# Nanobody design against a DUF1320 domain-containing protein

This site on a DUF1320 domain-containing protein from Pseudomonadota is mostly helical, with methionine, isoleucine and leucine side chains set among acidic and basic ones. A binder has to cover the nonpolar groups while accommodating the charges beside them.

Target sequence: MAKYCTLADCADPVVAVTNEHLEGADVYVDLALGTAGISPVDAASITLPNAILKAVAVAWAKRLAAIDGSMGDNSLMIDKANQYKTSADMLAKQLNRAALGLAEPTNGGFGSITLGRA

Starting nanobody (VHH): QVQLVESGGGLVQAGGSLRLSCAASGSIFSILAAGWYRQAPGKQREVVATSGVGGSTKYADSVKGRFTISRDNDKNTVDLQMNNLKPEDTADYYCRAVILIDEDEVKLYWGQGTQVTVSS

Here is the predicted structure of the unmutated complex.
């Protein structure tokens, strides 16, 4: 089951995204979340669909579809595969807790410390 | 420089088997997708078998059940096991691969081909 986008989200006149490509995109997004410092527990709490995660997943799924499509008649798909990687990487670099609607980690500021209340 | 080098072609009797191998040489990071194609004299080149990014395989109807594509990403090879060969399988066979060069860019390469002749 795809986590971050659907086949309908990936509709495209040129590349043909499959469920296998969506599975590959889920792995890419999960890794991107880890790189952004988002724990698996926090990642599991994100309300889906999420616009940024969907955009990352769609871009990566289309890259995978373009790679497979280059095995057919259209060698221009290689250029698209490289363009989609750039798009996915750029979008993934914008992942952070605020952009994903996640609360700051505990004790990230004032007000969480109770002093002298014994 | 990256090259795809085919081997394993030759002359075989109908009903026999051959195993074609395609090796990627040069400085590469990995093979992402690959396939085997063939061209008989006077005909257009056709897809025989492909192994996609996720490893799923597709075959031409004329070879289903007789040919098996396999990929070894550790050795950077793509093989085609051809069983129950028929005279109509006679062709030049070409390897094609999408190769990740240095973690970022992918490029598409063709091999120079290997001849398969199936005699009746």
């Amino acid at each position: 089951m795809a986590k971050y986008c659907t086949l309908a989200d990936c509709a495209d006149p040129v590349v043909a995204v499959t469920n296998e490509h969506l599975e590959g995109a889920d792995v890419y997004v999960d890794l991107a979340l880890g790189t952004a410092g988002i724990s698996p527990v926090d990642a599991a709490s994100i309300t889906l669909p999420n616009a940024i995660l969907k955009a990352v997943a769609v871009a990566w799924a289309k890259r995978l579809a373009a790679i497979d499509g280059s095995m057919g008649d259209n060698s221009l798909m290689i250029d698209k595969a490289n363009q989609y990687k750039t798009s996915a990487d750029m979008l993934a670099k914008q992942l952070n807790r605020a952009a994903l609607g996640l609360a700051e980690p505990t004790n990230g500021g004032f007000g969480s410390i109770t002093l002298g209340r014994a | 420089q990256v090259q795809l080098v085919e081997s394993g072609g030759g002359l075989v009797q109908a009903g026999g088997s051959l195993r074609l191998s395609c090796a990627a040489s040069g400085s590469i990071f990995s093979i992402l997708a690959a396939g085997w194609y063939r061209q008989a004299p006077g005909k257009q080149r056709e897809v025989v078998a492909t192994s996609g990014v996720g490893g799923s395989t597709k075959y031409a109807d004329s070879v289903k059940g007789r040919f098996t594509i396999s990929r070894d990403n550790d050795k950077n090879t793509v093989d085609l096991q051809m069983n129950n060969l028929k005279p109509e399988d006679t062709a030049d066979y070409y390897c094609r691969a999408v190769i990740l060069i240095d973690e970022d860019e992918v490029k598409l390469y063709w091999g120079q081909g290997t001849q398969v002749t199936v005699s009746s």

All structures and outcomes here were predicted computationally, and binding was never measured. Numbering is sequential along each chain and follows no antibody scheme. Each variant was made from, and compared with, the best design so far, called the working design.

Variant 1. V106I lengthened a CDR3 valine that rested against target I78 and hydrogen-bonded through its backbone to target N82. The mutation was predicted to be neutral and was not kept. The isoleucine reached target I67 as well as I78, but the N82 bond disappeared, as did one from binder R96 to the target G72 backbone. Gains and losses may have cancelled.

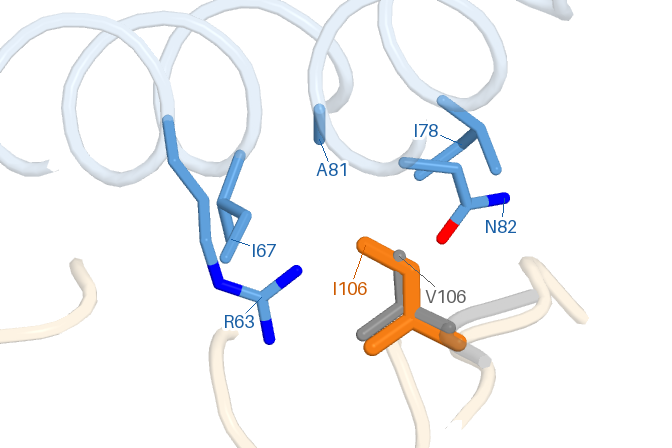
V106I near target R63, I67, I78 and N82, with the old side chain gray, the new one orange and target residues blue. Only one of the repeated predictions is pictured each time, with dashes for its possible hydrogen bonds; the text goes by what most predictions agree on, which may be fewer bonds.

Variant 2. A33V+L108N changed a CDR1 alanine lying against target M71 and a CDR3 leucine touching target S75 and I78. The pair scored far below the working design. V33 contacted target I67 and M71, N108 kept only I78, and binder S56 lost its hydrogen bond to target E20. Crowding at position 33 or a polar amide beside I78 could have been responsible, but the two effects were not separated.

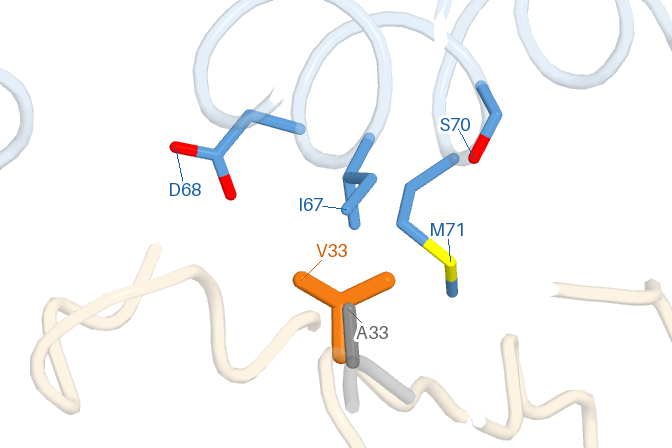
A33V with target I67, D68, S70 and M71.

Variant 3. V53K replaced a CDR2 valine that packed against target I67 and D68 and made a backbone hydrogen bond to D68. Predicted affinity was much lower. The lysine could not be placed reliably, so its contacts were unknown. A long, charged chain probably suited this partly nonpolar spot poorly, despite the acids nearby.

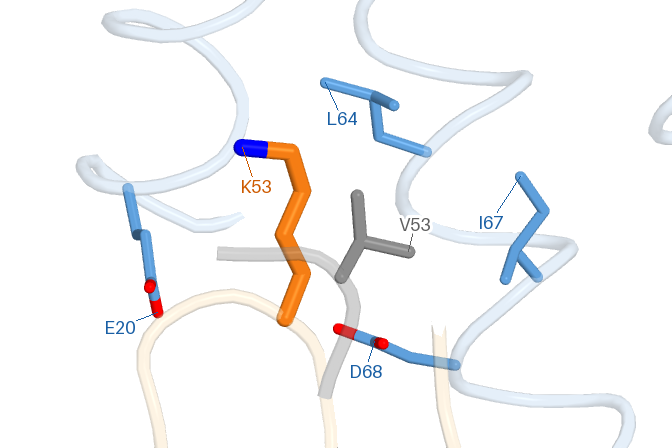
V53K with target E20, L64, I67 and D68.

Variant 4. G54L+L108A altered a CDR2 glycine that only grazed target E20 and the leucine on target S75 and I78. This variant outperformed the start in silico and became the working design. L54 packed against E20, A108 retained I78, and binder R45 gained a salt bridge to target D73, although binder R96 and V106 lost some contacts. Added surface at position 54, reduced bulk at 108, or both may have helped.

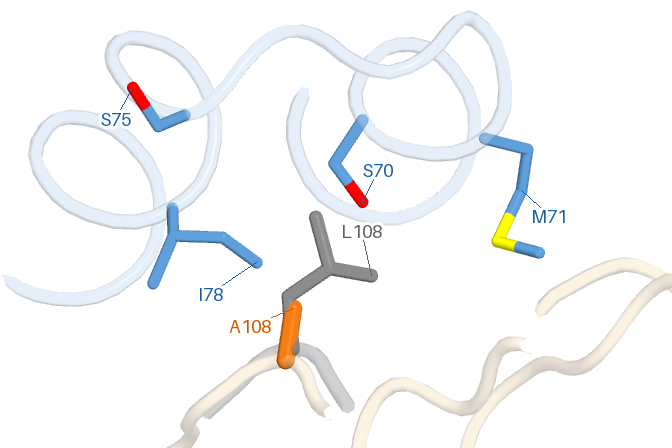
L108A with target S70, M71, S75 and I78.

Variant 5. G55F+A108R enlarged a CDR2 glycine with no lasting target contact and the alanine touching target I78. The result scored level with the working design, which was retained. F55 found no steady partner, while R108 kept I78 and hydrogen-bonded to the backbone of target S70 and G72. Binder R96 rearranged its bonds and R45 lost its salt bridge, perhaps offsetting the gain.

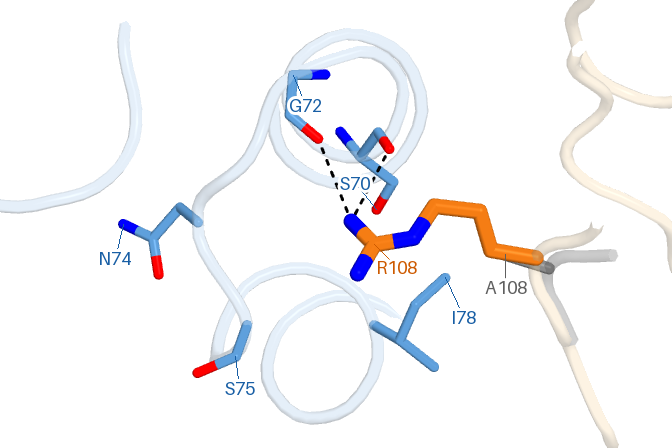
A108R with target S70, G72, S75 and I78.

Variant 6. D104A removed a CDR3 carboxylate that formed a salt bridge with target K85 but also lay near the like charge of target D89. Predicted affinity was essentially unchanged, and D104 stayed. The alanine hardly reached the target, while binder V106 regained target I78. Losing an attraction and a repulsion together may have cost little overall.

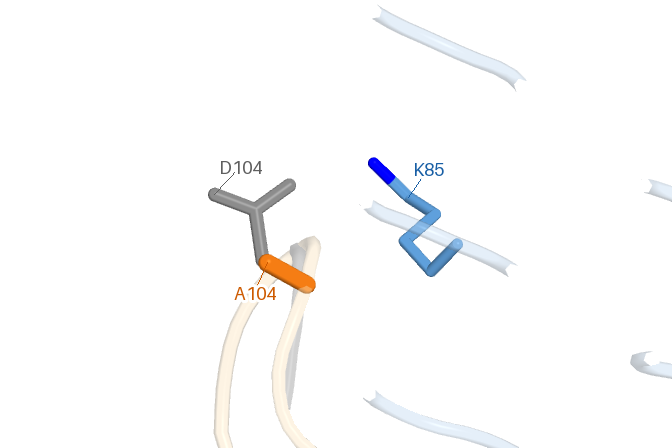
D104A with target K85.

Variant 7. A108S added a hydroxyl to the alanine beside target I78. It was neither superior nor inferior by the score and was set aside. Serine kept that contact, suggesting that a small polar group fitted here. Elsewhere, binder V106 met I78 and binder R45 lost its bridge to target D73.

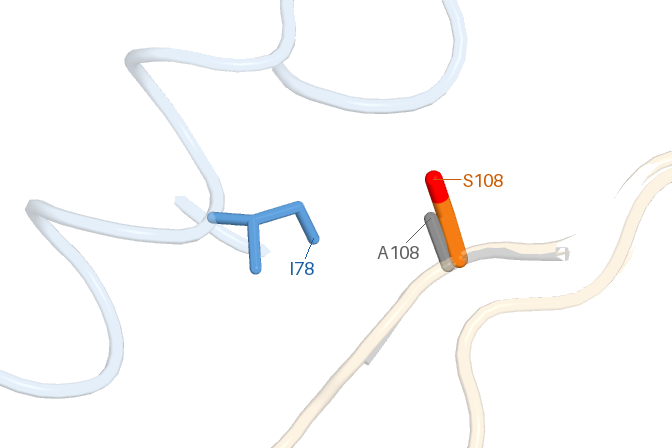
A108S with target I78.

Variant 8. E103D shortened a CDR3 acid that only brushed target K85. It performed on a par with the working design in silico and was not adopted. The aspartate was equally peripheral, so with charge conserved, length probably mattered little.

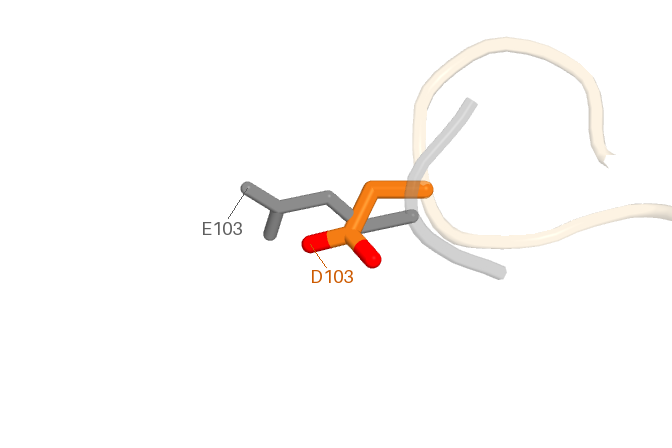
E103D, with no target residue close enough to be drawn.

Variant 9. V106I was applied to the current background, where the valine's only steady contact was its backbone bond to target N82. The score was about the same, and valine remained. This time isoleucine preserved that bond and packed against target I67 and I78, while binder L54 reached target H21. The contacts did not explain the lack of benefit.

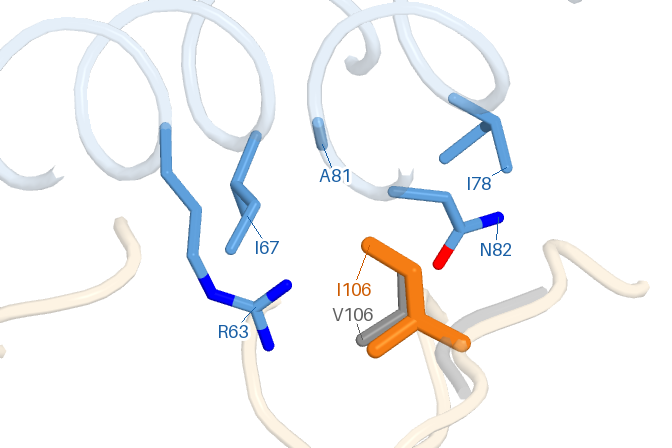
V106I with target R63, I67, I78 and N82.

Variant 10. E105L exchanged a CDR3 glutamate at the fringe of target N82 for a nonpolar residue. The change was predicted to be neutral and was dropped. Leucine remained just as marginal, presumably burying little surface. Binder V106 gained target I78, and the R45 salt bridge was lost.

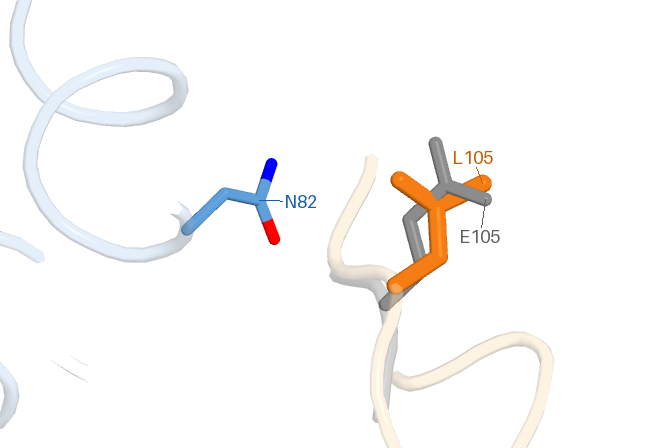
E105L with target N82.

Variant 11. L32M+S56D changed a CDR1 leucine resting on target I67 and a CDR2 serine hydrogen-bonded to target E20. Predicted affinity held steady, leaving the working design in place. M32 kept I67, whereas D56 gave up the bond and sat near the like charge of target D68. New contacts from binder L54 to target H21 and from the binder D104 backbone to target R63 may have compensated.

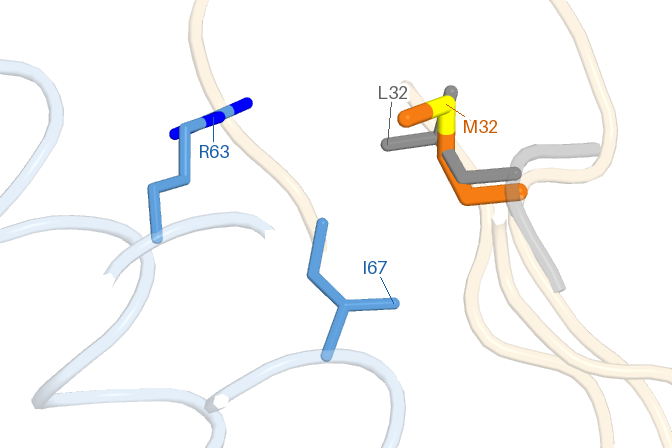
L32M with target R63 and I67.

Variant 12. L32E put an acid in place of the same leucine on target I67. It scored above the working design and was carried forward. The glutamate scarcely touched I67 and formed no new steady contact, so direct contacts did not explain the gain. Longer-range attraction to nearby target R63, unavailable to leucine or methionine, was one possibility.

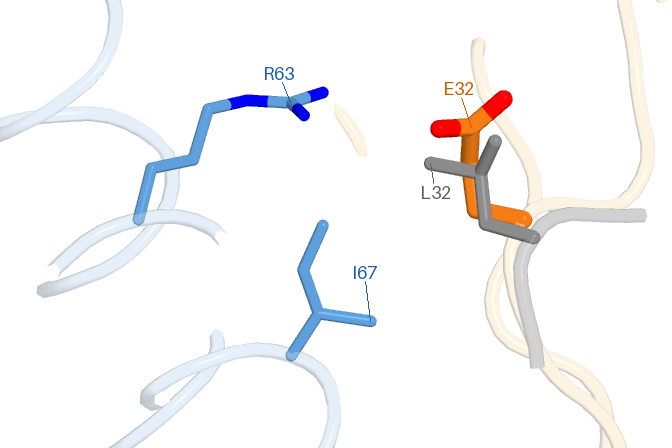
L32E with target R63 and I67.

Variant 13. G52T+L54I placed β-branched residues at a CDR2 glycine that skimmed target D68 and at the leucine on target E20. The variant underperformed in silico and was discarded. T52 added little contact, and I54 spread over target E20, H21 and L64. Between them, binder V53 lost its packing on target L64 and I67 and its backbone bond to D68. Either mutation may have reshaped the loop and unseated V53.

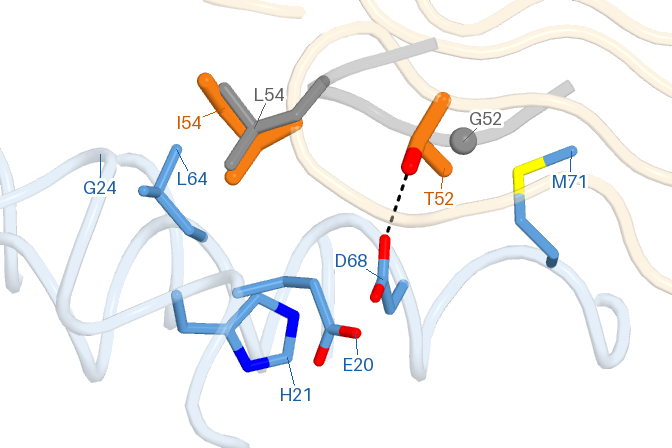
G52T+L54I with target E20, H21, L64 and D68.

Variant 14. A33I enlarged the CDR1 alanine facing target M71. It was predicted to be strongly deleterious. Isoleucine touched target I67 as well as M71, as valine had in variant 2, and the binder E103 backbone gained a bond to target K85. Both branched replacements accompanied large losses, suggesting that there was little room at position 33.

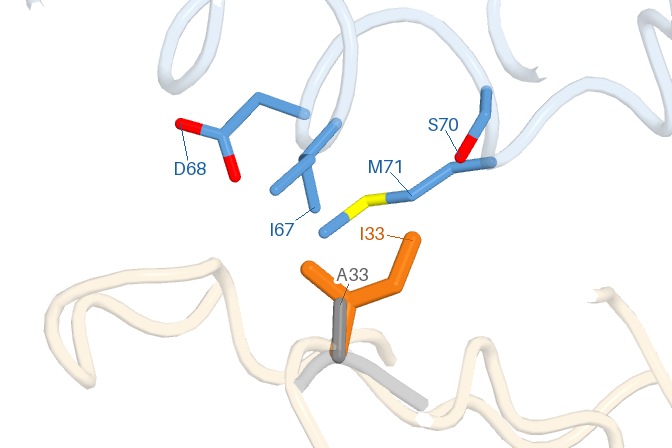
A33I with target I67, D68, S70 and M71.

Variant 15. R96T shortened a CDR3 arginine that hydrogen-bonded to the target S70 backbone. The two designs were comparable by the score, so arginine stayed. Threonine made little contact, and binder Y37 lost its bond to the target M71 backbone. Binder V98 shifted from target I78 to I67 and S70, and binder W110 met target G72, so repacking may have made up for the missing bonds.

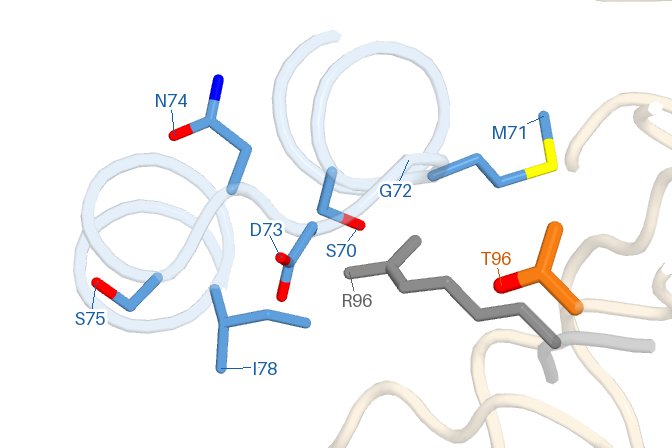
R96T with target S70, M71, G72 and I78.

Variant 16. A34W introduced a large ring at a CDR1 alanine that hardly met target M71. The score showed no clear change, and alanine was retained. Tryptophan engaged M71 no further, probably because this side chain pointed away from the interface. Binder E32 picked up target I67, and the E103 backbone bonded to target K85.

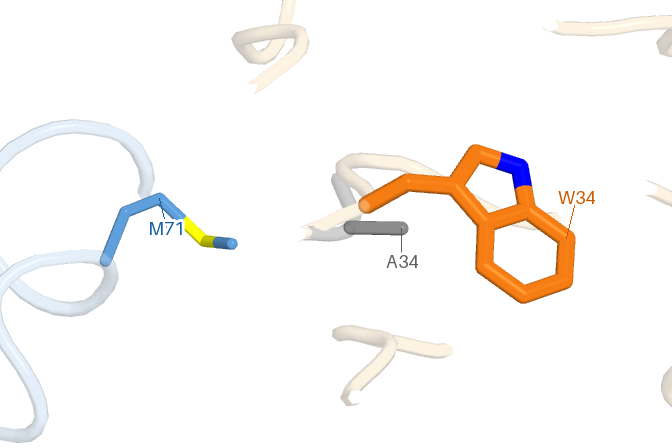
A34W with target M71.

Variant 17. S56R replaced the serine hydrogen-bonded to target E20. Predicted affinity was similar, and the mutation was not taken forward. Arginine packed against E20 and formed a salt bridge with it, while binder E32 touched target I67. The cost of desolvating and ordering a flexible side chain may have absorbed the benefit.

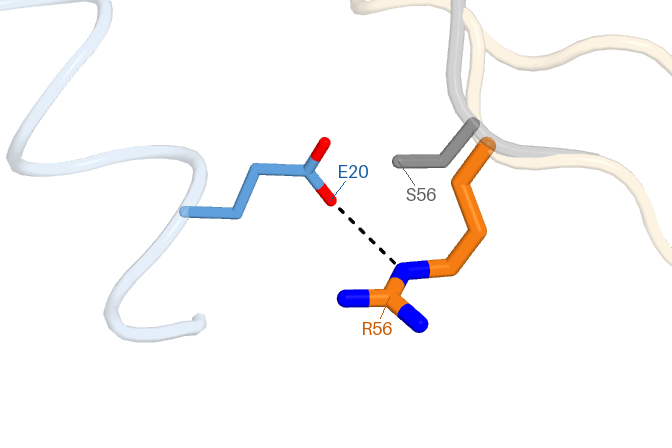
S56R with target E20.

Variant 18. L54H+K107V changed the leucine on target E20 and a CDR3 lysine in glancing contact with target I78. The pair matched the working design in silico and did not replace it. H54 packed against target E20 and H21 and bonded to the E20 backbone, while V107 stayed peripheral. CDR3 gained contacts with target I67 and R63, but binder S56 lost its E20 bond and V53 left target L64, plausibly an even trade.

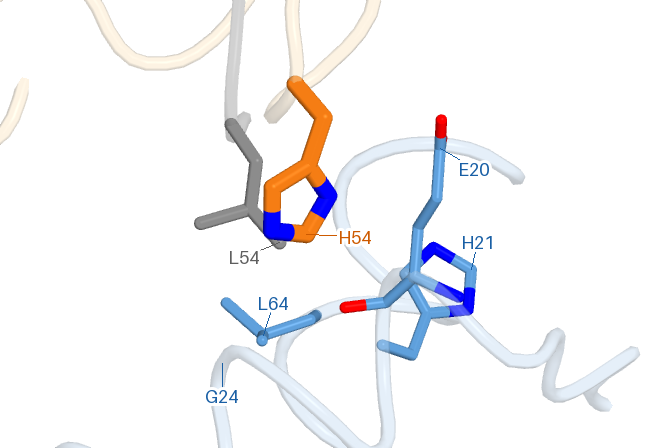
L54H with target E20, H21, G24 and L64.

The best design was variant 12, carrying L32E+G54L+L108A. It scored far above the start, and its interface was predicted with confidence.

Final sequence: QVQLVESGGGLVQAGGSLRLSCAASGSIFSIEAAGWYRQAPGKQREVVATSGVLGSTKYADSVKGRFTISRDNDKNTVDLQMNNLKPEDTADYYCRAVILIDEDEVKAYWGQGTQVTVSS

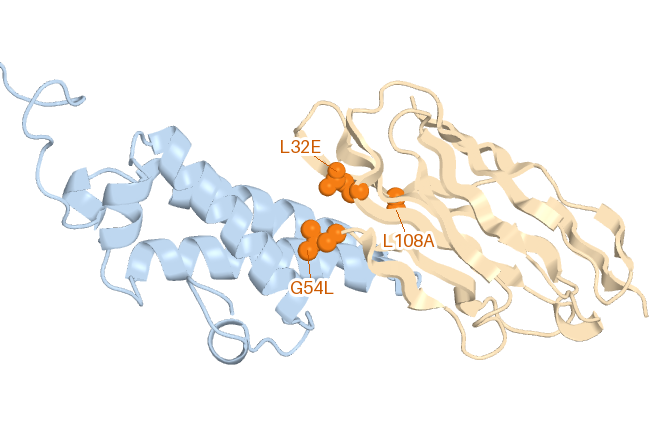
The final complex, with the target pale blue, the binder pale orange and the side chains of L32E+G54L+L108A as orange spheres.

Overall, the predictions favored compact side chains over the target's nonpolar patch: binder A33 and T50 on target M71, V53 on target L64, I67 and D68, and V98 and A108 on target I78. Hydrogen bonds surrounded this core, from binder Y37 and R96 to the target backbone, from the V53 and V106 backbones to target D68 and N82, and from S56 to target E20. The predictions also favored glutamate at binder position 32, and leucine at 54 combined with alanine at 108, although serine served equally at 108. Positions 56, 96 and 103 to 106 tolerated the substitutions tried. The changes to avoid, by these predictions, were larger branched residues at 33, lysine at 53, and paired β-branched residues flanking V53. Extra contacts or salt bridges alone did not reliably raise predicted affinity.